Single edits to a nanobody against a Thermoprotei uracil phosphoribosyltransferase

The nanobody covered a surface of uracil phosphoribosyltransferase from Thermoprotei made up of the enzyme's N-terminal strand, the loop that follows it, and a helix and neighbouring strand segments near the C terminus. All structures and binding changes described here were predicted by computation, and none was observed in an experiment. Residues are numbered sequentially along each chain, not by an antibody convention.

Target sequence: MPLFVLSKPITLHFLTQLRSKNTDQITFRKTLVRLGRIIGYEILNMLDYNIIEVETPLGVKAKGVYIYDLENIVIISILRAATPLVEGLLKALPTARLGVIAASRKETQVNLGYPKEMEVEIFYNKIPEINIKDNVIIADPMIATASTMLKALNIIKDKKPKRIFIVSIIISEYGLKRILESYPDVNIITVSIDPELDNRGYILPGLGDAGDRAFG

Starting nanobody: QVQLVESGGGLVQAGGSLRLSCAASGSLDDFLMVGWYRQAPGKQRELVAAIIGARLEKYADSVKGRFTISRGNAKNTVYLQMNSLSVEDTAVYYCAAVGYGGTNVFSADNENAYWGQGTQVTVSS

In the starting design, CDR3 lay along the target's N-terminal residues, from Met1 to Ser7, and Leu32 of CDR1 rested on target Val5. In CDR2, the backbones of Ala54, Arg55 and Leu56 all hydrogen bonded to target Glu173, and Arg55 formed a salt bridge with target Glu196. Each variant carried one edit and was compared with the template, the best design up to that point.

Predicted affinity for the phenylalanine 106 to serine variant went down. In CDR3, the phenylalanine had lain against target Met1 and Leu3. Serine still touched Met1 and hydrogen bonded to its backbone, and binder Ile52 also reached Met1, but position 106 lost Leu3. Binder Asn104 also lost its contacts with target Pro2 and Leu3. A new polar contact apparently did not replace the nonpolar one.

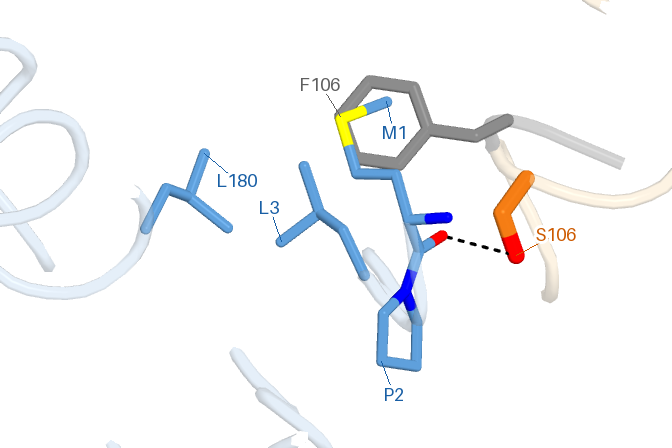
Phenylalanine 106 to serine, with the old side chain in gray, the new one in orange, and target Met1, Pro2, Leu3 and Leu180 in blue. In every panel, a dashed line is a polar contact in that particular model; the description keeps to bonds found in a majority of the models.

With glycine 101 changed to serine, recognition of the target was predicted to remain about the same. The backbone of this CDR3 glycine had hydrogen bonded to target Ser7, whereas serine only grazed Val5, Leu6 and Ser7. The lost bond carried no evident cost, and the template kept its glycine.

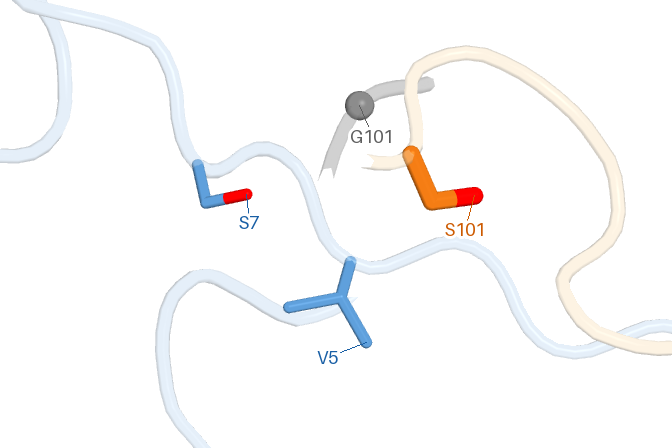
Glycine 101 to serine, beside target Val5 and Ser7.

For the threonine 103 to phenylalanine variant, computed affinity was far lower than the template's. The threonine, in CDR3, had made only glancing contact with target Leu3 and Phe4. The variant could not be placed reliably on the target, so no new contacts could be read. One possibility is that a large ring did not fit where the loop ran beside the strand.

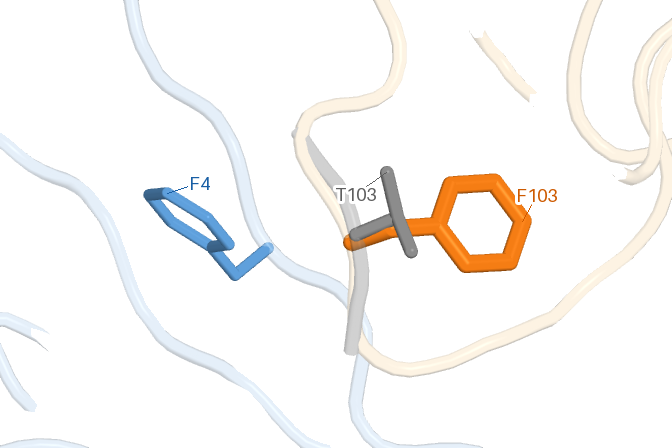
Threonine 103 to phenylalanine, beside target Phe4.

Predicted affinity for the asparagine 104 to tryptophan variant went up. Asparagine had touched target Pro2 and Phe4 and hydrogen bonded to the Leu3 backbone. Tryptophan spread across Pro2, Leu3, Phe4 and Met46, a nonpolar patch suited to its broad indole ring. Main-chain hydrogen bonds also appeared from binder Gly101 to target Ser7 and from binder Gly102 and Thr103 to target Val5, suggesting that CDR3 had settled more closely along the strand. This variant became the template.

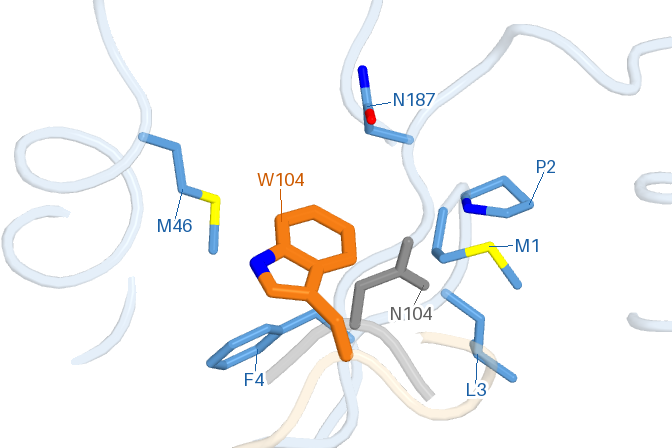
Asparagine 104 to tryptophan, with target Met1, Pro2, Leu3, Phe4, Met46 and Asn187.

With glycine 53 changed to serine, modelled recognition of the target was essentially unaltered. This CDR2 glycine had scarcely reached target Glu173. Serine hydrogen bonded to that residue and lay against both it and Ile193. The added contacts brought no clear predicted gain, and the edit was not kept.

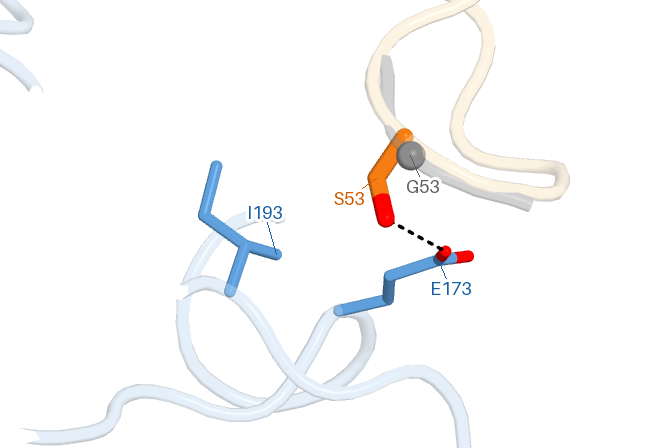
Glycine 53 to serine, beside target Glu173 and Ile193.

The tryptophan 104 to phenylalanine variant had lower computed affinity than the template. The smaller ring retained target Pro2 and Phe4 but gave up Leu3 and Met46. Aromatic character alone therefore seemed insufficient, and the reach of the two fused rings probably mattered.

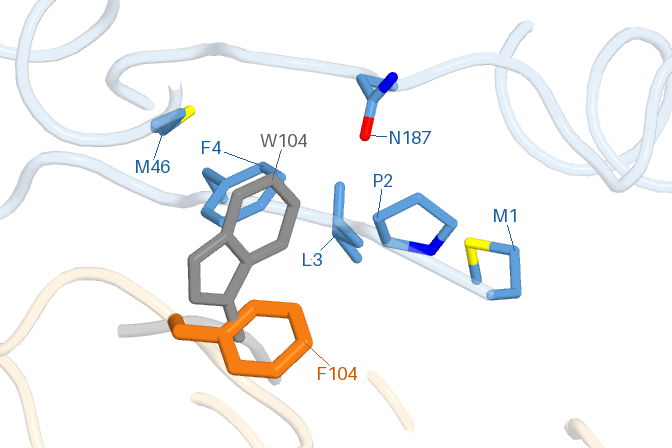
Tryptophan 104 to phenylalanine, with target Pro2, Leu3, Phe4 and Met46 among the residues shown.

Predicted affinity fell for the glycine 101 to asparagine variant. In the template, glycine made two hydrogen bonds to target Ser7, and asparagine lost the one that joined the two main chains. Glycine may have allowed a loop shape less accessible to asparagine, although serine had been tolerated here in the starting design.

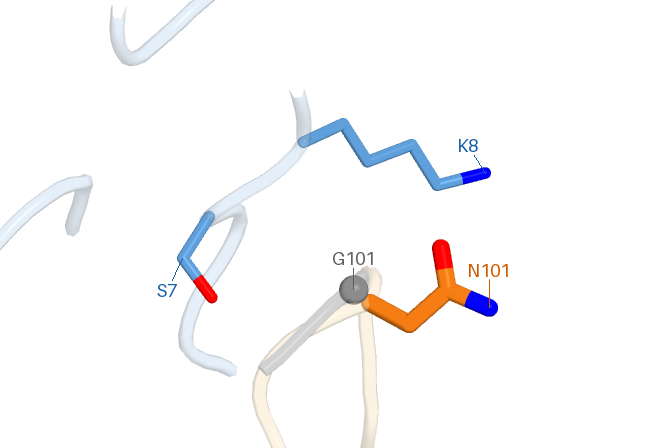
Glycine 101 to asparagine, beside target Ser7 and Lys8.

When isoleucine 52 was changed to arginine, recognition was predicted to deteriorate. The CDR2 isoleucine had only brushed target Glu173, Leu176 and Ile193. Arginine formed a salt bridge with Glu173 and a hydrogen bond to the Ile193 backbone, and binder Arg55 gained contact with target Tyr174. However, binder Ala54, Arg55 and Leu56 all lost their backbone bonds to Glu173. The new ion pair was probably worth less than the arrangement it displaced.

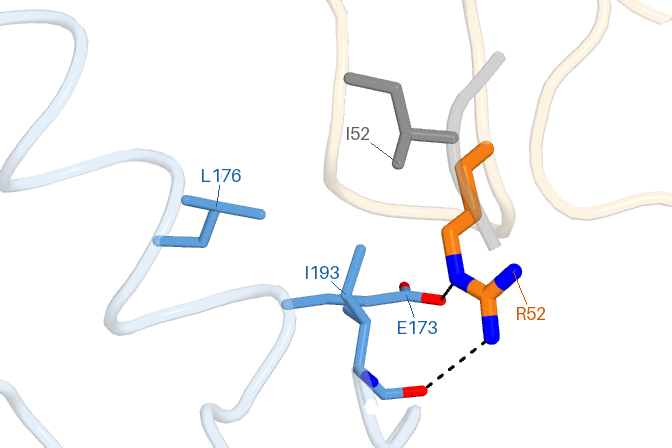
Isoleucine 52 to arginine, with target Glu173, Leu176 and Ile193.

For the phenylalanine 106 to tyrosine variant, expected affinity was lower than the template's. Both rings lay against target Met1 and Leu3, so the contacts did not explain the difference. Together with the serine result, it suggested that a hydroxyl group was poorly suited to this nonpolar site.

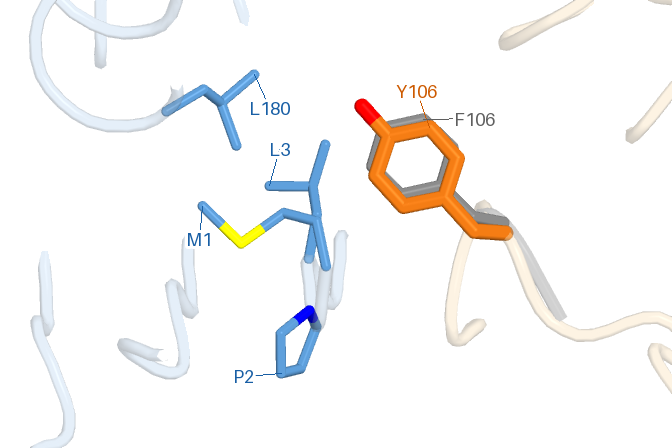
Phenylalanine 106 to tyrosine, with target Met1, Pro2, Leu3 and Leu180.

Predicted affinity for the glycine 53 to arginine variant dropped sharply. Where glycine had hardly met the target, arginine formed a salt bridge with Glu173, lay against Ile193 and hydrogen bonded to its backbone. Binder Arg55 also paired with Glu173. As with arginine at position 52, all three CDR2 backbone bonds to that glutamate disappeared, strengthening the inference that it was better held by the main chain than by added positive charge.

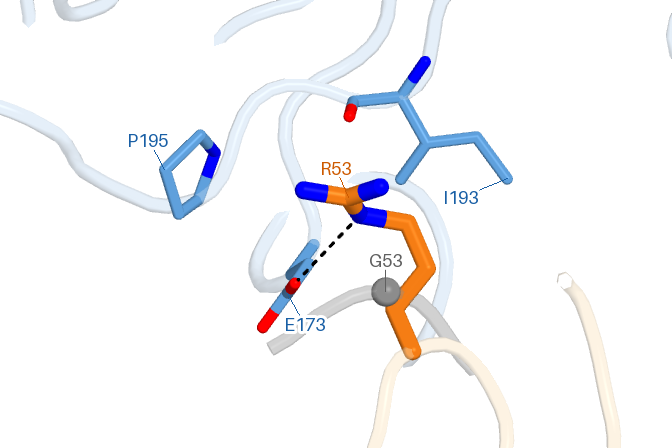
Glycine 53 to arginine, with target Glu173, Ile193 and Pro195.

With serine 107 changed to valine, modelled recognition worsened. Neither residue made a lasting contact with the target from this CDR3 position, but nearby binder Val105 lost its contact with target Val5. The effect was probably indirect, perhaps through the branched side chain altering the shape of the loop.

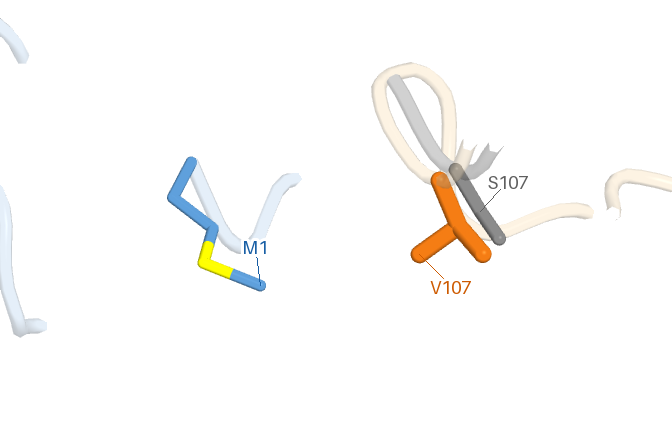
Serine 107 to valine, shown with target Met1.

The tryptophan 104 to glycine variant had far lower computed affinity than the template. Removing the side chain reduced the coverage of target Pro2, Leu3, Phe4 and Met46 to faint contact with Leu3 and Phe4. The main-chain bond between binder Thr103 and target Val5 also went, so the indole appeared both to cover the patch and to steady the adjoining backbone.

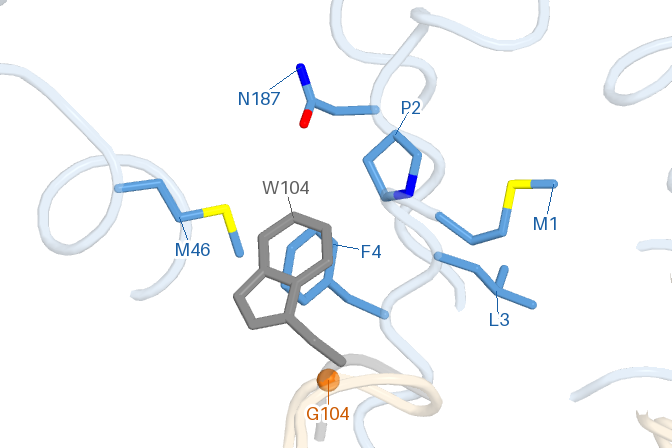
Tryptophan 104 to glycine, with target Met1 through Phe4, Met46 and Asn187.

Predicted affinity rose for the threonine 103 to glycine variant. Threonine had made a main-chain hydrogen bond with target Val5, whereas glycine only skimmed Leu3, Phe4 and Val5, so these contacts did not account for the gain. Less bulk or more backbone freedom may have helped the loop fit, a reading consistent with the poor result for phenylalanine here. This variant, carrying Gly103 and Trp104, became the template.

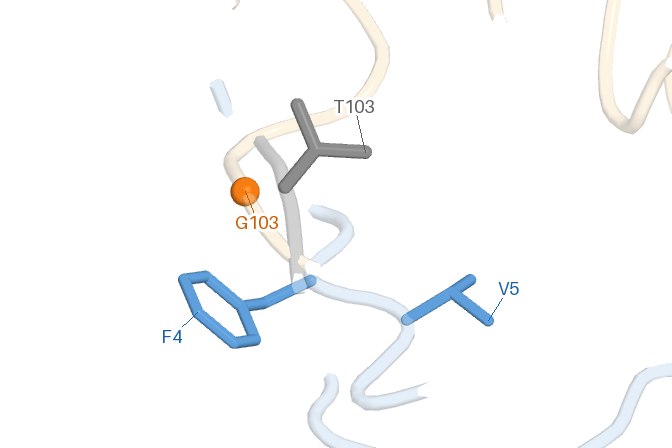
Threonine 103 to glycine, beside target Phe4 and Val5.

When tryptophan 104 was changed back to asparagine, recognition was predicted to decline. In the new template, tryptophan contacted target Met1, Pro2, Leu3, Phe4, Met46 and Asn187. Asparagine touched Pro2 and Phe4 and restored its bond to the Leu3 backbone. Binder Phe106 gained target Leu180, but binder Gly101 lost its main-chain bond to target Ser7, and binder Val105 lost target Val5. The predicted advantage of tryptophan thus held with either threonine or glycine beside it.

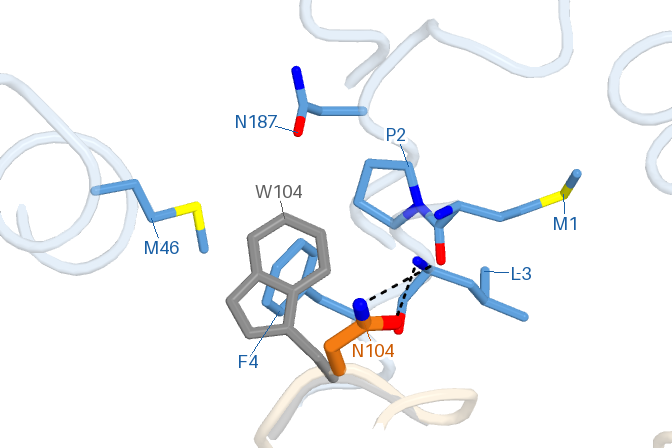
Tryptophan 104 to asparagine, with target Met1 through Phe4, Met46 and Asn187.

For the tryptophan 104 to methionine variant, computed affinity was far lower than the template's. Methionine reached only target Pro2 and Phe4, and binder Gly101 and Val105 lost the same contacts as in the asparagine variant. Being nonpolar was evidently not enough. Methionine offered neither a flat ring nor asparagine's hydrogen bond, which may explain the larger loss.

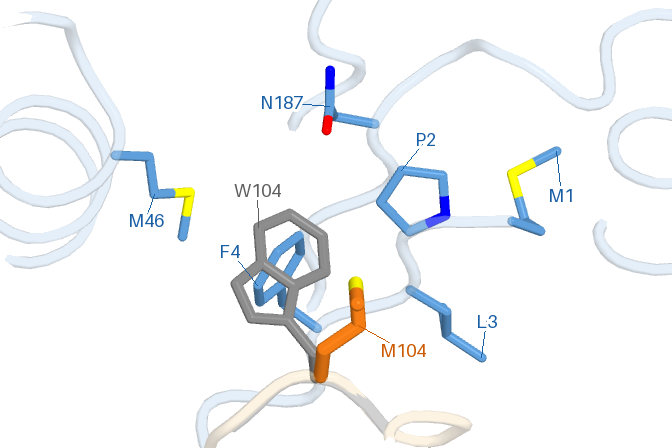
Tryptophan 104 to methionine, with target Met1 through Phe4, Met46 and Asn187.

Predicted affinity for the tyrosine 100 to arginine variant went up. The CDR3 tyrosine had rested against target Ser7. Arginine instead hydrogen bonded to Ser7 through its own backbone, while neighbouring Gly101 lost its main-chain bond to the same residue. No salt bridge appeared for the new side chain, and this exchange of contacts left the gain unexplained. The variant became the template.

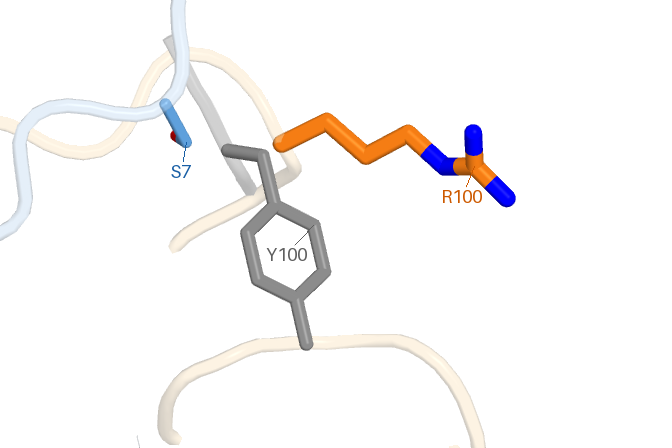
Tyrosine 100 to arginine, beside target Ser7.

With leucine 56 changed to aspartate, recognition was predicted to deteriorate severely. The CDR2 leucine had nestled against Glu173, Leu176 and Lys177 on the target helix while its backbone bonded to Glu173. No dependable bound structure was obtained for the variant. Aspartate would remove nonpolar surface and bring a negative charge close to the glutamate, and either change could have contributed.

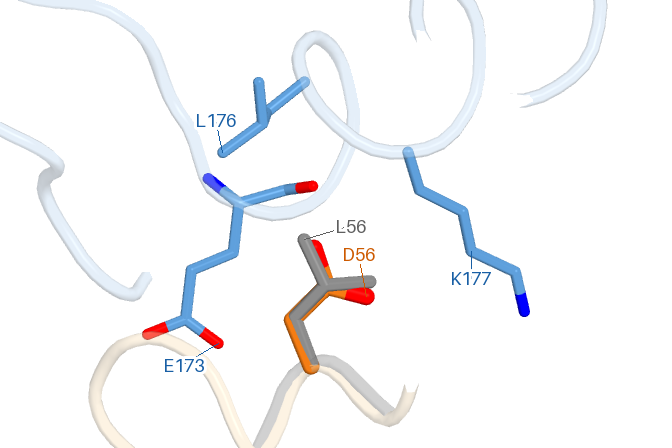
Leucine 56 to aspartate, laid onto the earlier design's pose, with target Glu173, Leu176 and Lys177.

The best design overall carried three edits, all in CDR3: asparagine 104 to tryptophan, threonine 103 to glycine and tyrosine 100 to arginine. Its predicted binding was far better than that of the starting nanobody, and its interface was modelled with confidence.

Final nanobody: QVQLVESGGGLVQAGGSLRLSCAASGSLDDFLMVGWYRQAPGKQRELVAAIIGARLEKYADSVKGRFTISRGNAKNTVYLQMNSLSVEDTAVYYCAAVGRGGGWVFSADNENAYWGQGTQVTVSS

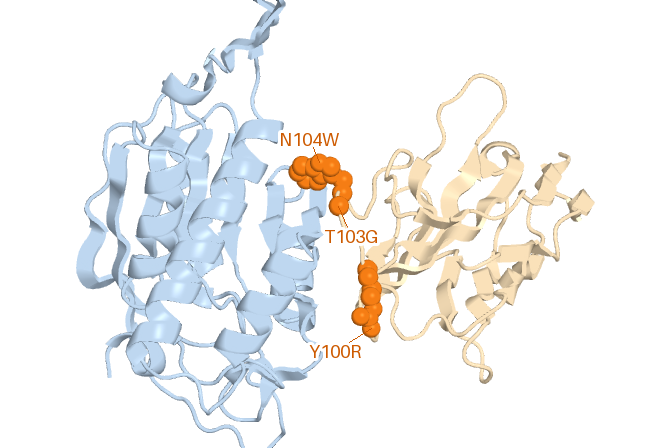
The whole final complex, with the target in pale blue, the binder in pale orange and the side chains that differ from the start as orange spheres.

The predictions favored a binder that held two parts of this target. Along the N-terminal strand, they favored main-chain pairing supported by nonpolar side chains. In the final model, binder Gly103 and Val105 paired with the backbones of target Val5 and Leu3, and the backbones of binder Arg100 and Gly102 bonded to target Ser7. Position 104 did best with tryptophan, which spanned target Pro2, Leu3, Phe4, Met46 and Asn187, and position 106 with phenylalanine, which lay on target Leu3. Glycine was preferred at 103 and arginine over tyrosine at 100, although the contacts did not establish why.

At the helix, the predictions favored keeping the backbones of binder residues 54 to 56 bonded to target Glu173, with leucine at 56 and a small residue, glycine or serine, at 53. The salt bridge from binder Arg55 to target Glu196 and the contact of binder Leu32 with target Val5 were also present in the final model, but neither position was edited. The predictions disfavored smaller side chains at 104, a bulky ring at 103, serine or tyrosine at 106, asparagine at 101, valine at 107 and aspartate at 56. They also disfavored arginine at 52 or 53, where a new salt bridge came at the expense of three backbone hydrogen bonds.